The surface we are looking at belongs to a CBS domain-containing protein from Nitrospirota. It is largely helical, with a hydrophobic patch rich in leucine and methionine, bordered by loops, tyrosines and charged side chains. A 65-residue minibinder covers it with two helices.

Here is the target: MRQTEFFLKACDPKTLTVGQLMQDAVARCSSRTDASTIAHMMTHRNFGSLPVVEEDGTLVGIVTEYDLLQAMLDGRDLRKVTAAEIMSAHPVTVTEDQTLHQVADLFQDRYLTRVPVVRNNKLVGILARRDLLYGYMKASQYWS

And here is the starting binder: SLGIILNPPEIEATRRRLTRVARLAIRRFHAYQRGFGGEDRRRKERAFQESWAEAVWLFAVLMDQ

Computed backbone of the complex, before any changes:
Amino acid sequence: MRQTEFFLKACDPKTLTVGQLMQDAVARCSSRTDASTIAHMMTHRNFGSLPVVEEDGTLVGIVTEYDLLQAMLDGRDLRKVTAAEIMSAHPVTVTEDQTLHQVADLFQDRYLTRVPVVRNNKLVGILARRDLLYGYMKASQYWS
Amino acid sequence: SLGIILNPPEIEATRRRLTRVARLAIRRFHAYQRGFGGEDRRRKERAFQESWAEAVWLFAVLMDQ
């Protein structure tokens, strides 16, 4: 969840943080969630990745549309394949306290569209490339 | 359930189409990820989403058989 009024109080774009811009109501799945359910969620909600968490909220991976397409090409039955079997187990993450400036290169250099936000290894949000761009745009308009 | 019933030749044709569409979607995924201009990137995103949605649909049809 993000509010433009919160942006206006953080005037300097160099100090805007991941925590101020991230979405904190984040769809997620367990390591045991079947890939067909994940594909349905991504298609219906039109987002490109789904964090995989344990019951205690610990982030253990991320499943992307690419992972699902690859499983389809491999002839896998997505009803029987789990998130744990197709996920990226060492996803790139960021923390709430990092600034947008500190994480911007991550999105350019790694072909990332969405990055999980963690606190003490627990999933607390997600930052999309769009959130970064909108954050800079709105902060720059306020600054100028 | 989608209520679509296929005979064996239609199942095979659908499986082959899923393979082609999934490969197209992967190519479009890579092109979209590398896209940088506003309008060019949006066109690539739409192309990817079209093939992604078709792949998911074809997969769902096959699973109902």

Every structure and binding outcome you will meet here is computed, and none is measured. We compare each mutant with its parent, the best design up to that point.

## Mutant 1: A25F and W52N

Introduced into the parent, A25F and W52N produce a loss in predicted binding. In the parent, A25 on the first helix rests against target L69, while W52 on the second lies against target A39, E65, L68 and L69 and hydrogen-bonds to T43. The mutant cannot be placed reliably. Crowding at 25 and lost hydrophobic surface at 52 are both plausible causes, and we keep neither mutation.

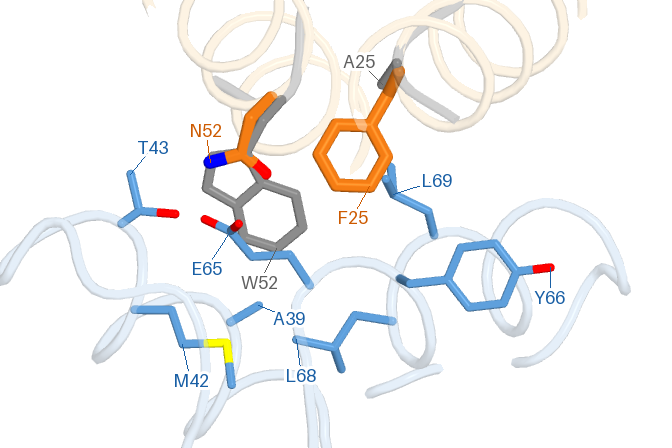
W52N and A25F overlaid on the parent's pose near target T43, E65, L68 and L69, with old side chains gray, new ones orange and target residues blue. Dashes in these pictures mark polar contacts in a single prediction; the description keeps to bonds found in a majority of the models.

## Mutant 2: R34A and A55V

After R34A and A55V, modelled binding is reduced, and the parent stays. Binder R34 had leaned on target Y111, and binder A55 had just grazed target L69 and M72. Alanine may give up the first contact and valine may crowd the second, but we have no dependable structure to check.

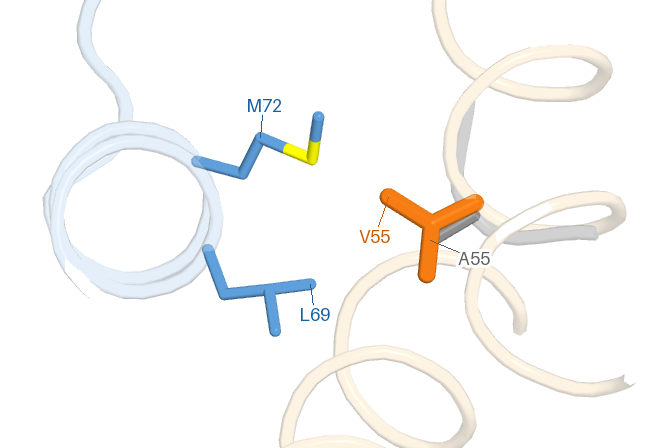
A55V superimposed on the parent's pose beside target L69 and M72.

## Mutant 3: H30D and W52Q

For H30D with W52Q, the binding prediction points downward. Binder H30 had lain against target Y66, and W52 against the patch around target L68 and L69. No clear pose emerges. Trading rings for polar groups probably suits these surfaces poorly, though we cannot divide the blame, and both mutations are dropped.

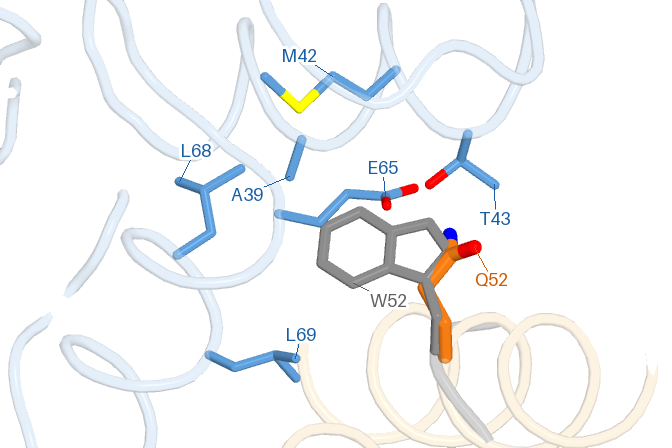
W52Q on the parent's pose, among target A39, T43, E65, L68 and L69.

## Mutant 4: R41E and W52F

Putting R41E and W52F into the parent produces a large gain in predicted binding. Binder R41 had placed a positive charge beside target R129, and E41 turns that pairing into a salt bridge. F52 loses the hydrogen bond to target T43 and the contact with A39, but nestles against target M42, T43, E65, L68 and L69.

Elsewhere, binder Y32 and Q33 gain backbone hydrogen bonds with target R129, and binder Q49 hydrogen-bonds to target E65. Binder I26 and Q33 let go of target L73 and Y111, respectively. Charge pairing and ring fit may both contribute. This mutant becomes the parent.

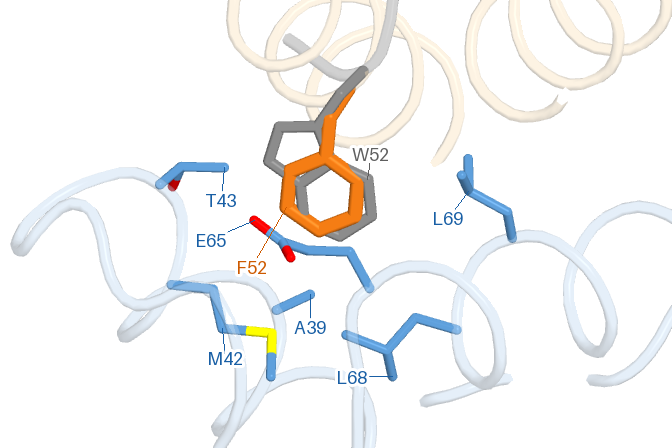
W52F amid target A39, M42, T43, E65, L68 and L69.

## Mutant 5: H30E and F36Y

With H30E and F36Y, expected binding is weaker, so neither is kept. Binder H30 had touched target Y66, whereas E30 finds no lasting partner. Position 36, in the binder's loop, makes no consistent contact with either ring. That casts suspicion on H30E without isolating it.

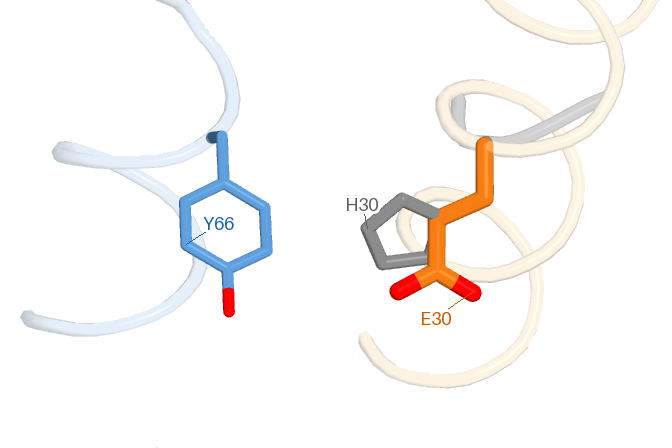
H30E shown with target Y66.

## Mutant 6: F48L

For F48L, the direction of predicted binding is steeply downward. The parent's F48 rests on target E65, and the leucine version has no trustworthy placement. The ring may provide support that this particular parent needs, although that contact hardly explains so large a loss. The parent stands.

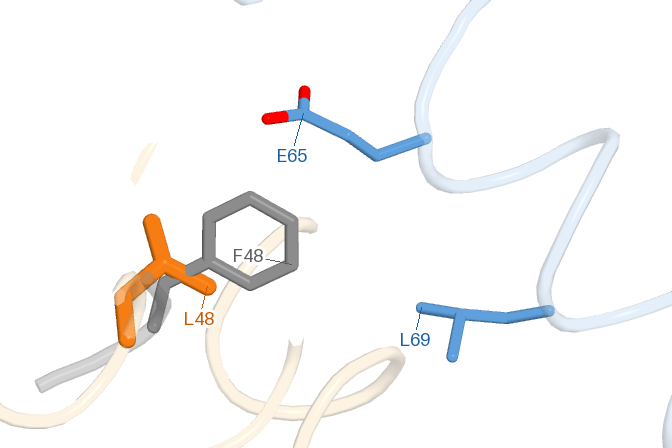
F48L overlaid on the parent's pose near target E65 and L69.

## Mutant 7: G35E and E41K

Made together in the parent, G35E and E41K bring a large loss in computed binding. Binder G35 had brushed target R129 and binder E41 had formed a salt bridge with it, but neither replacement holds a contact. The backbone hydrogen bonds from binder Y32 and Q33 to that arginine vanish too, as does Y32's contact with target T113.

Binder I26 and F48 regain target L73 and L69, respectively, without making up the difference. A positive charge near the arginine is probably unwelcome, though G35E may share the blame. We keep the parent.

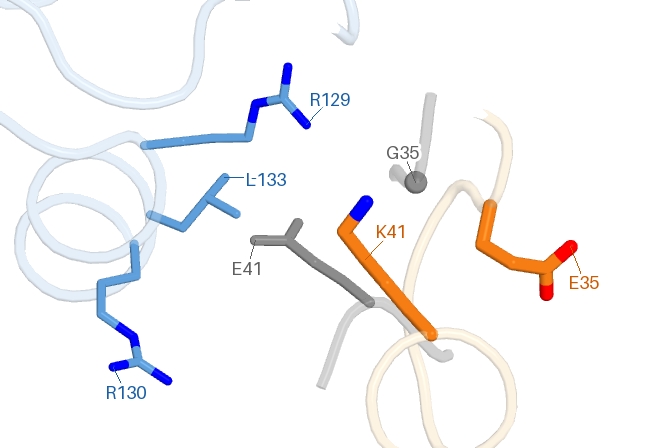
E41K and G35E with target R129, R130 and L133.

## Mutant 8: A55T

After A55T, predicted binding is greatly reduced. Alanine only skims target L69 and M72, while threonine presses against both, and binder R23 loses target L73. So closer contact need not help. Threonine's branch and hydroxyl may fit badly in a tight, hydrophobic space, and alanine stays.

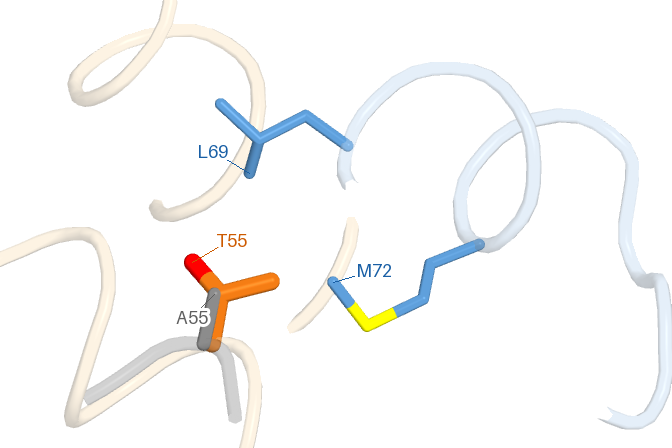
A55T beside target L69 and M72.

## Mutant 9: A25Q

A25Q sends modelled binding sharply downward. The binder's alanine sits directly against target L69, and with glutamine no convincing complex emerges. The likely reading is that a long, polar side chain has no room here, so we retain A25.

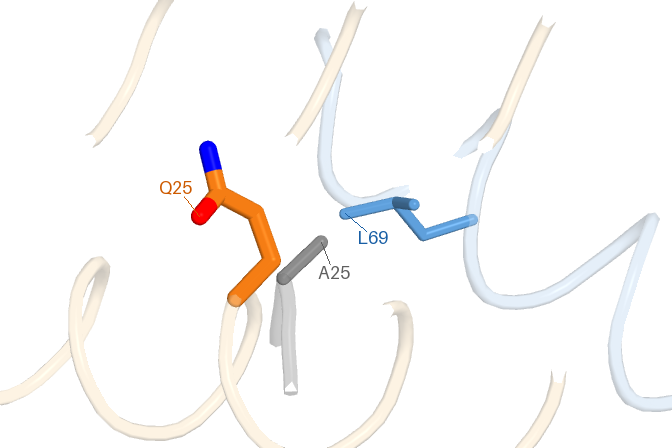
A25Q superimposed on the parent's pose next to target L69.

## Mutant 10: L18Y and R34P

Introducing L18Y and R34P produces a large predicted loss of binding. In the parent, L18 just reaches target M72 and R34 lies on target Y111. The mutant's placement is uncertain. Tyrosine adds bulk, and proline removes a backbone hydrogen-bond donor and may distort the end of the first helix. Either could be responsible, and neither goes forward.

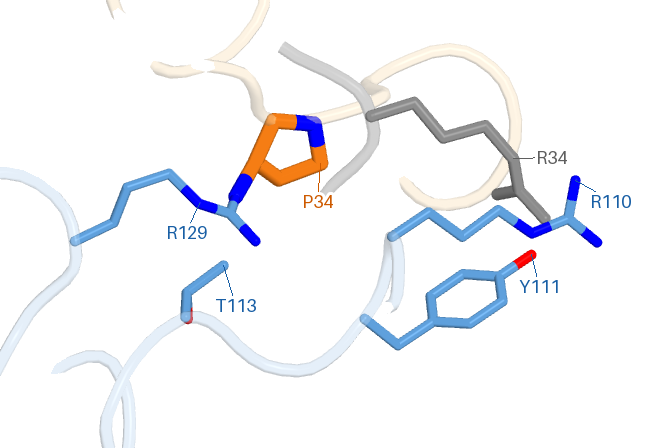
R34P with target R110, Y111, T113 and R129.

## Mutant 11: F59Y

With F59Y, predicted binding improves. The binder's ring still lies against target M72 and L78, no longer against D77, and the tyrosine now hydrogen-bonds to the backbone of target R76 and L78. Only a hydroxyl has been added, so anchoring to this target loop is the likely benefit. This is our new parent.

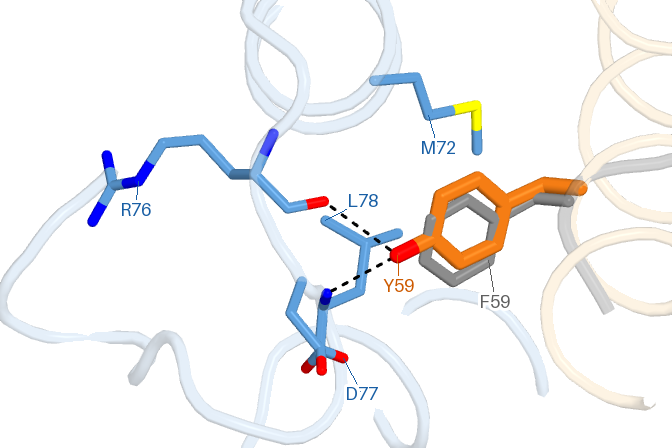
F59Y beside target M72, R76, D77 and L78.

## Mutant 12: G35A and F48L

For G35A with F48L, the direction of computed binding is upward. A35 grazes target R129 as glycine did, L48 keeps the contact with target E65, and binder F29 gains target T64.

Recall that F48L alone was predicted to be very damaging. Here it has both A35 and Y59 for company. Alanine might stiffen the binder's loop, but the contacts do not really explain the reversal. We carry both mutations forward.

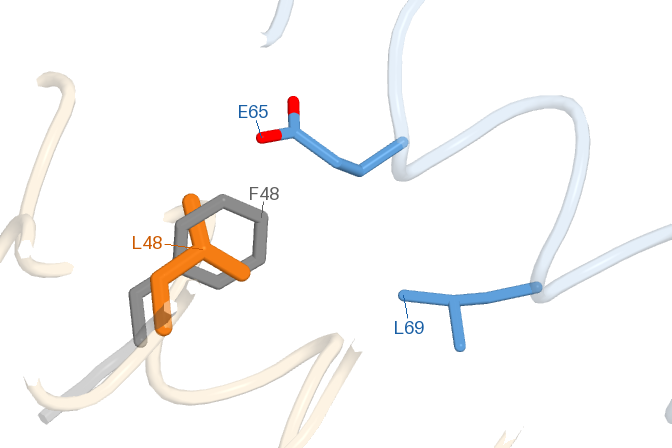
F48L shown with target E65 and L69.

## Mutant 13: V56T

Introduced into this parent, V56T produces essentially no net change in predicted binding. Valine touches target A39 and T43. Threonine keeps only T43, while binder F52 picks up target A39. The similar shape seems to be tolerated, but we stay with valine.

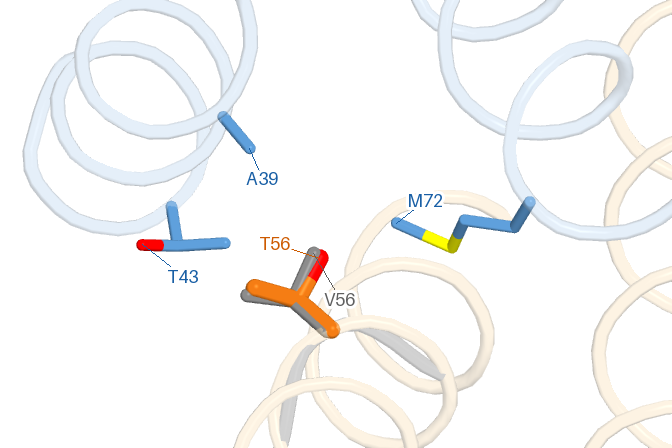
V56T near target A39, T43 and M72.

## Mutant 14: F29L and E45Q

After F29L and E45Q, expected binding is about the same. L29 keeps target Y66 but loses T64, and binder H30 also slips off target Y66. At binder position 45, a salt bridge with target R130 becomes a hydrogen bond. The remaining contacts apparently suffice, and the parent is unchanged.

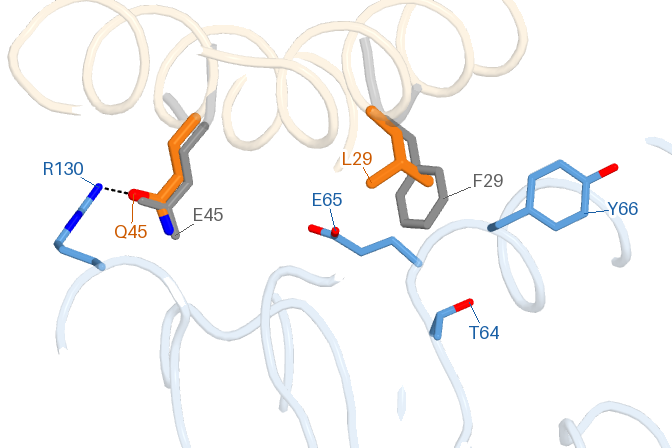
F29L and E45Q with target T64, E65, Y66 and R130.

## Mutant 15: Y32W and Y59H

For Y32W with Y59H, the binding prediction is roughly flat. W32 preserves the contact with target T113 and the backbone hydrogen bond with target R129. H59 lies against target M72, D77 and L78, keeping the hydrogen bond to the backbone of R76 but not that of L78.

Binder F52 gains target A39, and binder M63 gains target D77 and a backbone hydrogen bond with target R79. These shifts may offset one another, and we keep the parent.

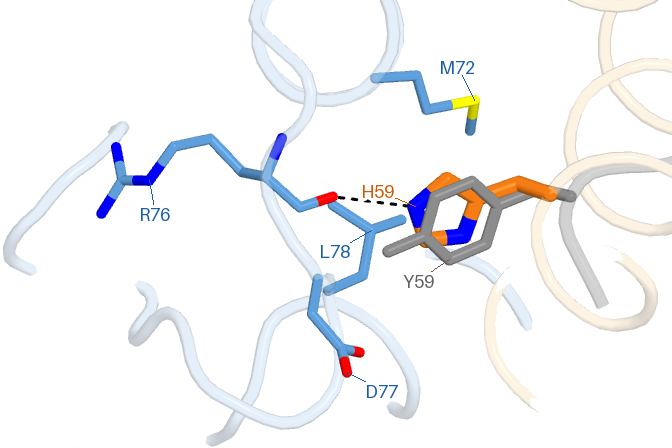
Y59H beside target M72, R76, D77 and L78.

## Mutant 16: Q33V

Placed in the parent, Q33V makes little difference to modelled binding. Valine adds contacts with target Y111 and T113, and the hydrogen bond with target R129 survives, as a backbone interaction can. The added packing brings no evident advantage, so Q33 remains.

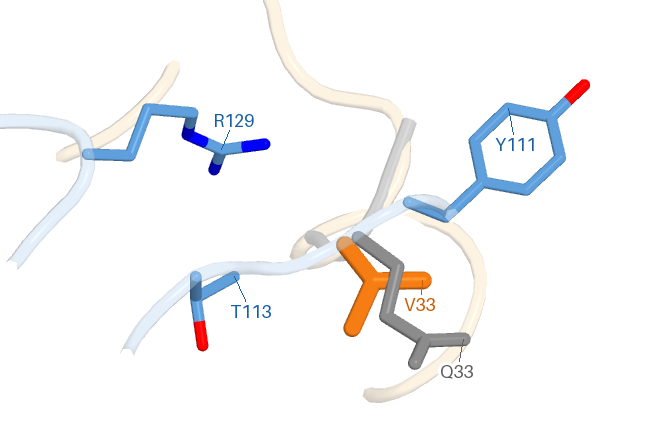
Q33V with target Y111, T113 and R129.

## Mutant 17: R42Y

After R42Y, predicted binding is essentially unchanged. Tyrosine settles against target R130, which the binder's arginine had scarcely reached, and binder M63 meets target R79. The contacts do not tell us why no gain follows, and the parent stays.

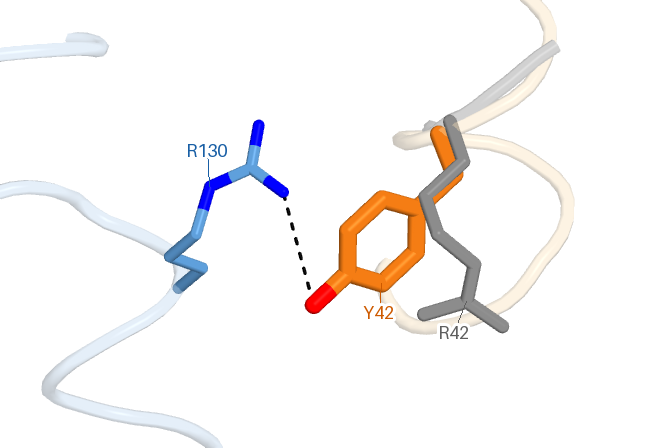
R42Y next to target R130.

## What this target wants

The best design overall is mutant 12, which carries G35A, R41E, F48L, W52F and F59Y. It is predicted to bind far better than the start, with a confidently modelled interface.

Here is its sequence: SLGIILNPPEIEATRRRLTRVARLAIRRFHAYQRAFGGEDERRKERALQESFAEAVWLYAVLMDQ

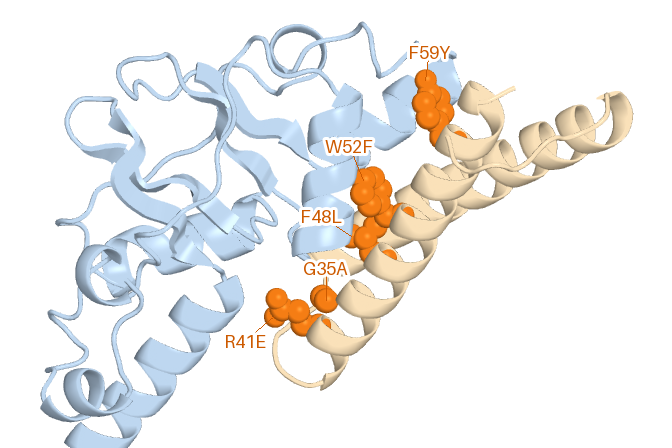
The whole final complex, with the target pale blue, the binder pale orange and the side chains that differ from the start as orange spheres.

The predictions favor a hydrophobic center, with binder F52 against target M42, L68 and L69, and binder I26 and F29 against target Y66. Beside target L69, they favor small alanines at binder positions 25 and 55.

Around that center, they favor matched polar groups. Binder E41 pairs with target R129, supported by backbone hydrogen bonds from binder positions 32 and 33, and E45 or a polar substitute faces target R130. Binder position 59 does best with a ring that can also hydrogen-bond to the target's loop backbone.

On the binder, the predictions argue against larger side chains at 25 and 55 and, from paired mutations only, against amides at 52, positive charge at 41, acids at 30 and replacing R34. Leucine at 48 is favored only in the company of A35 and Y59, so judge that substitution in the design that will carry it.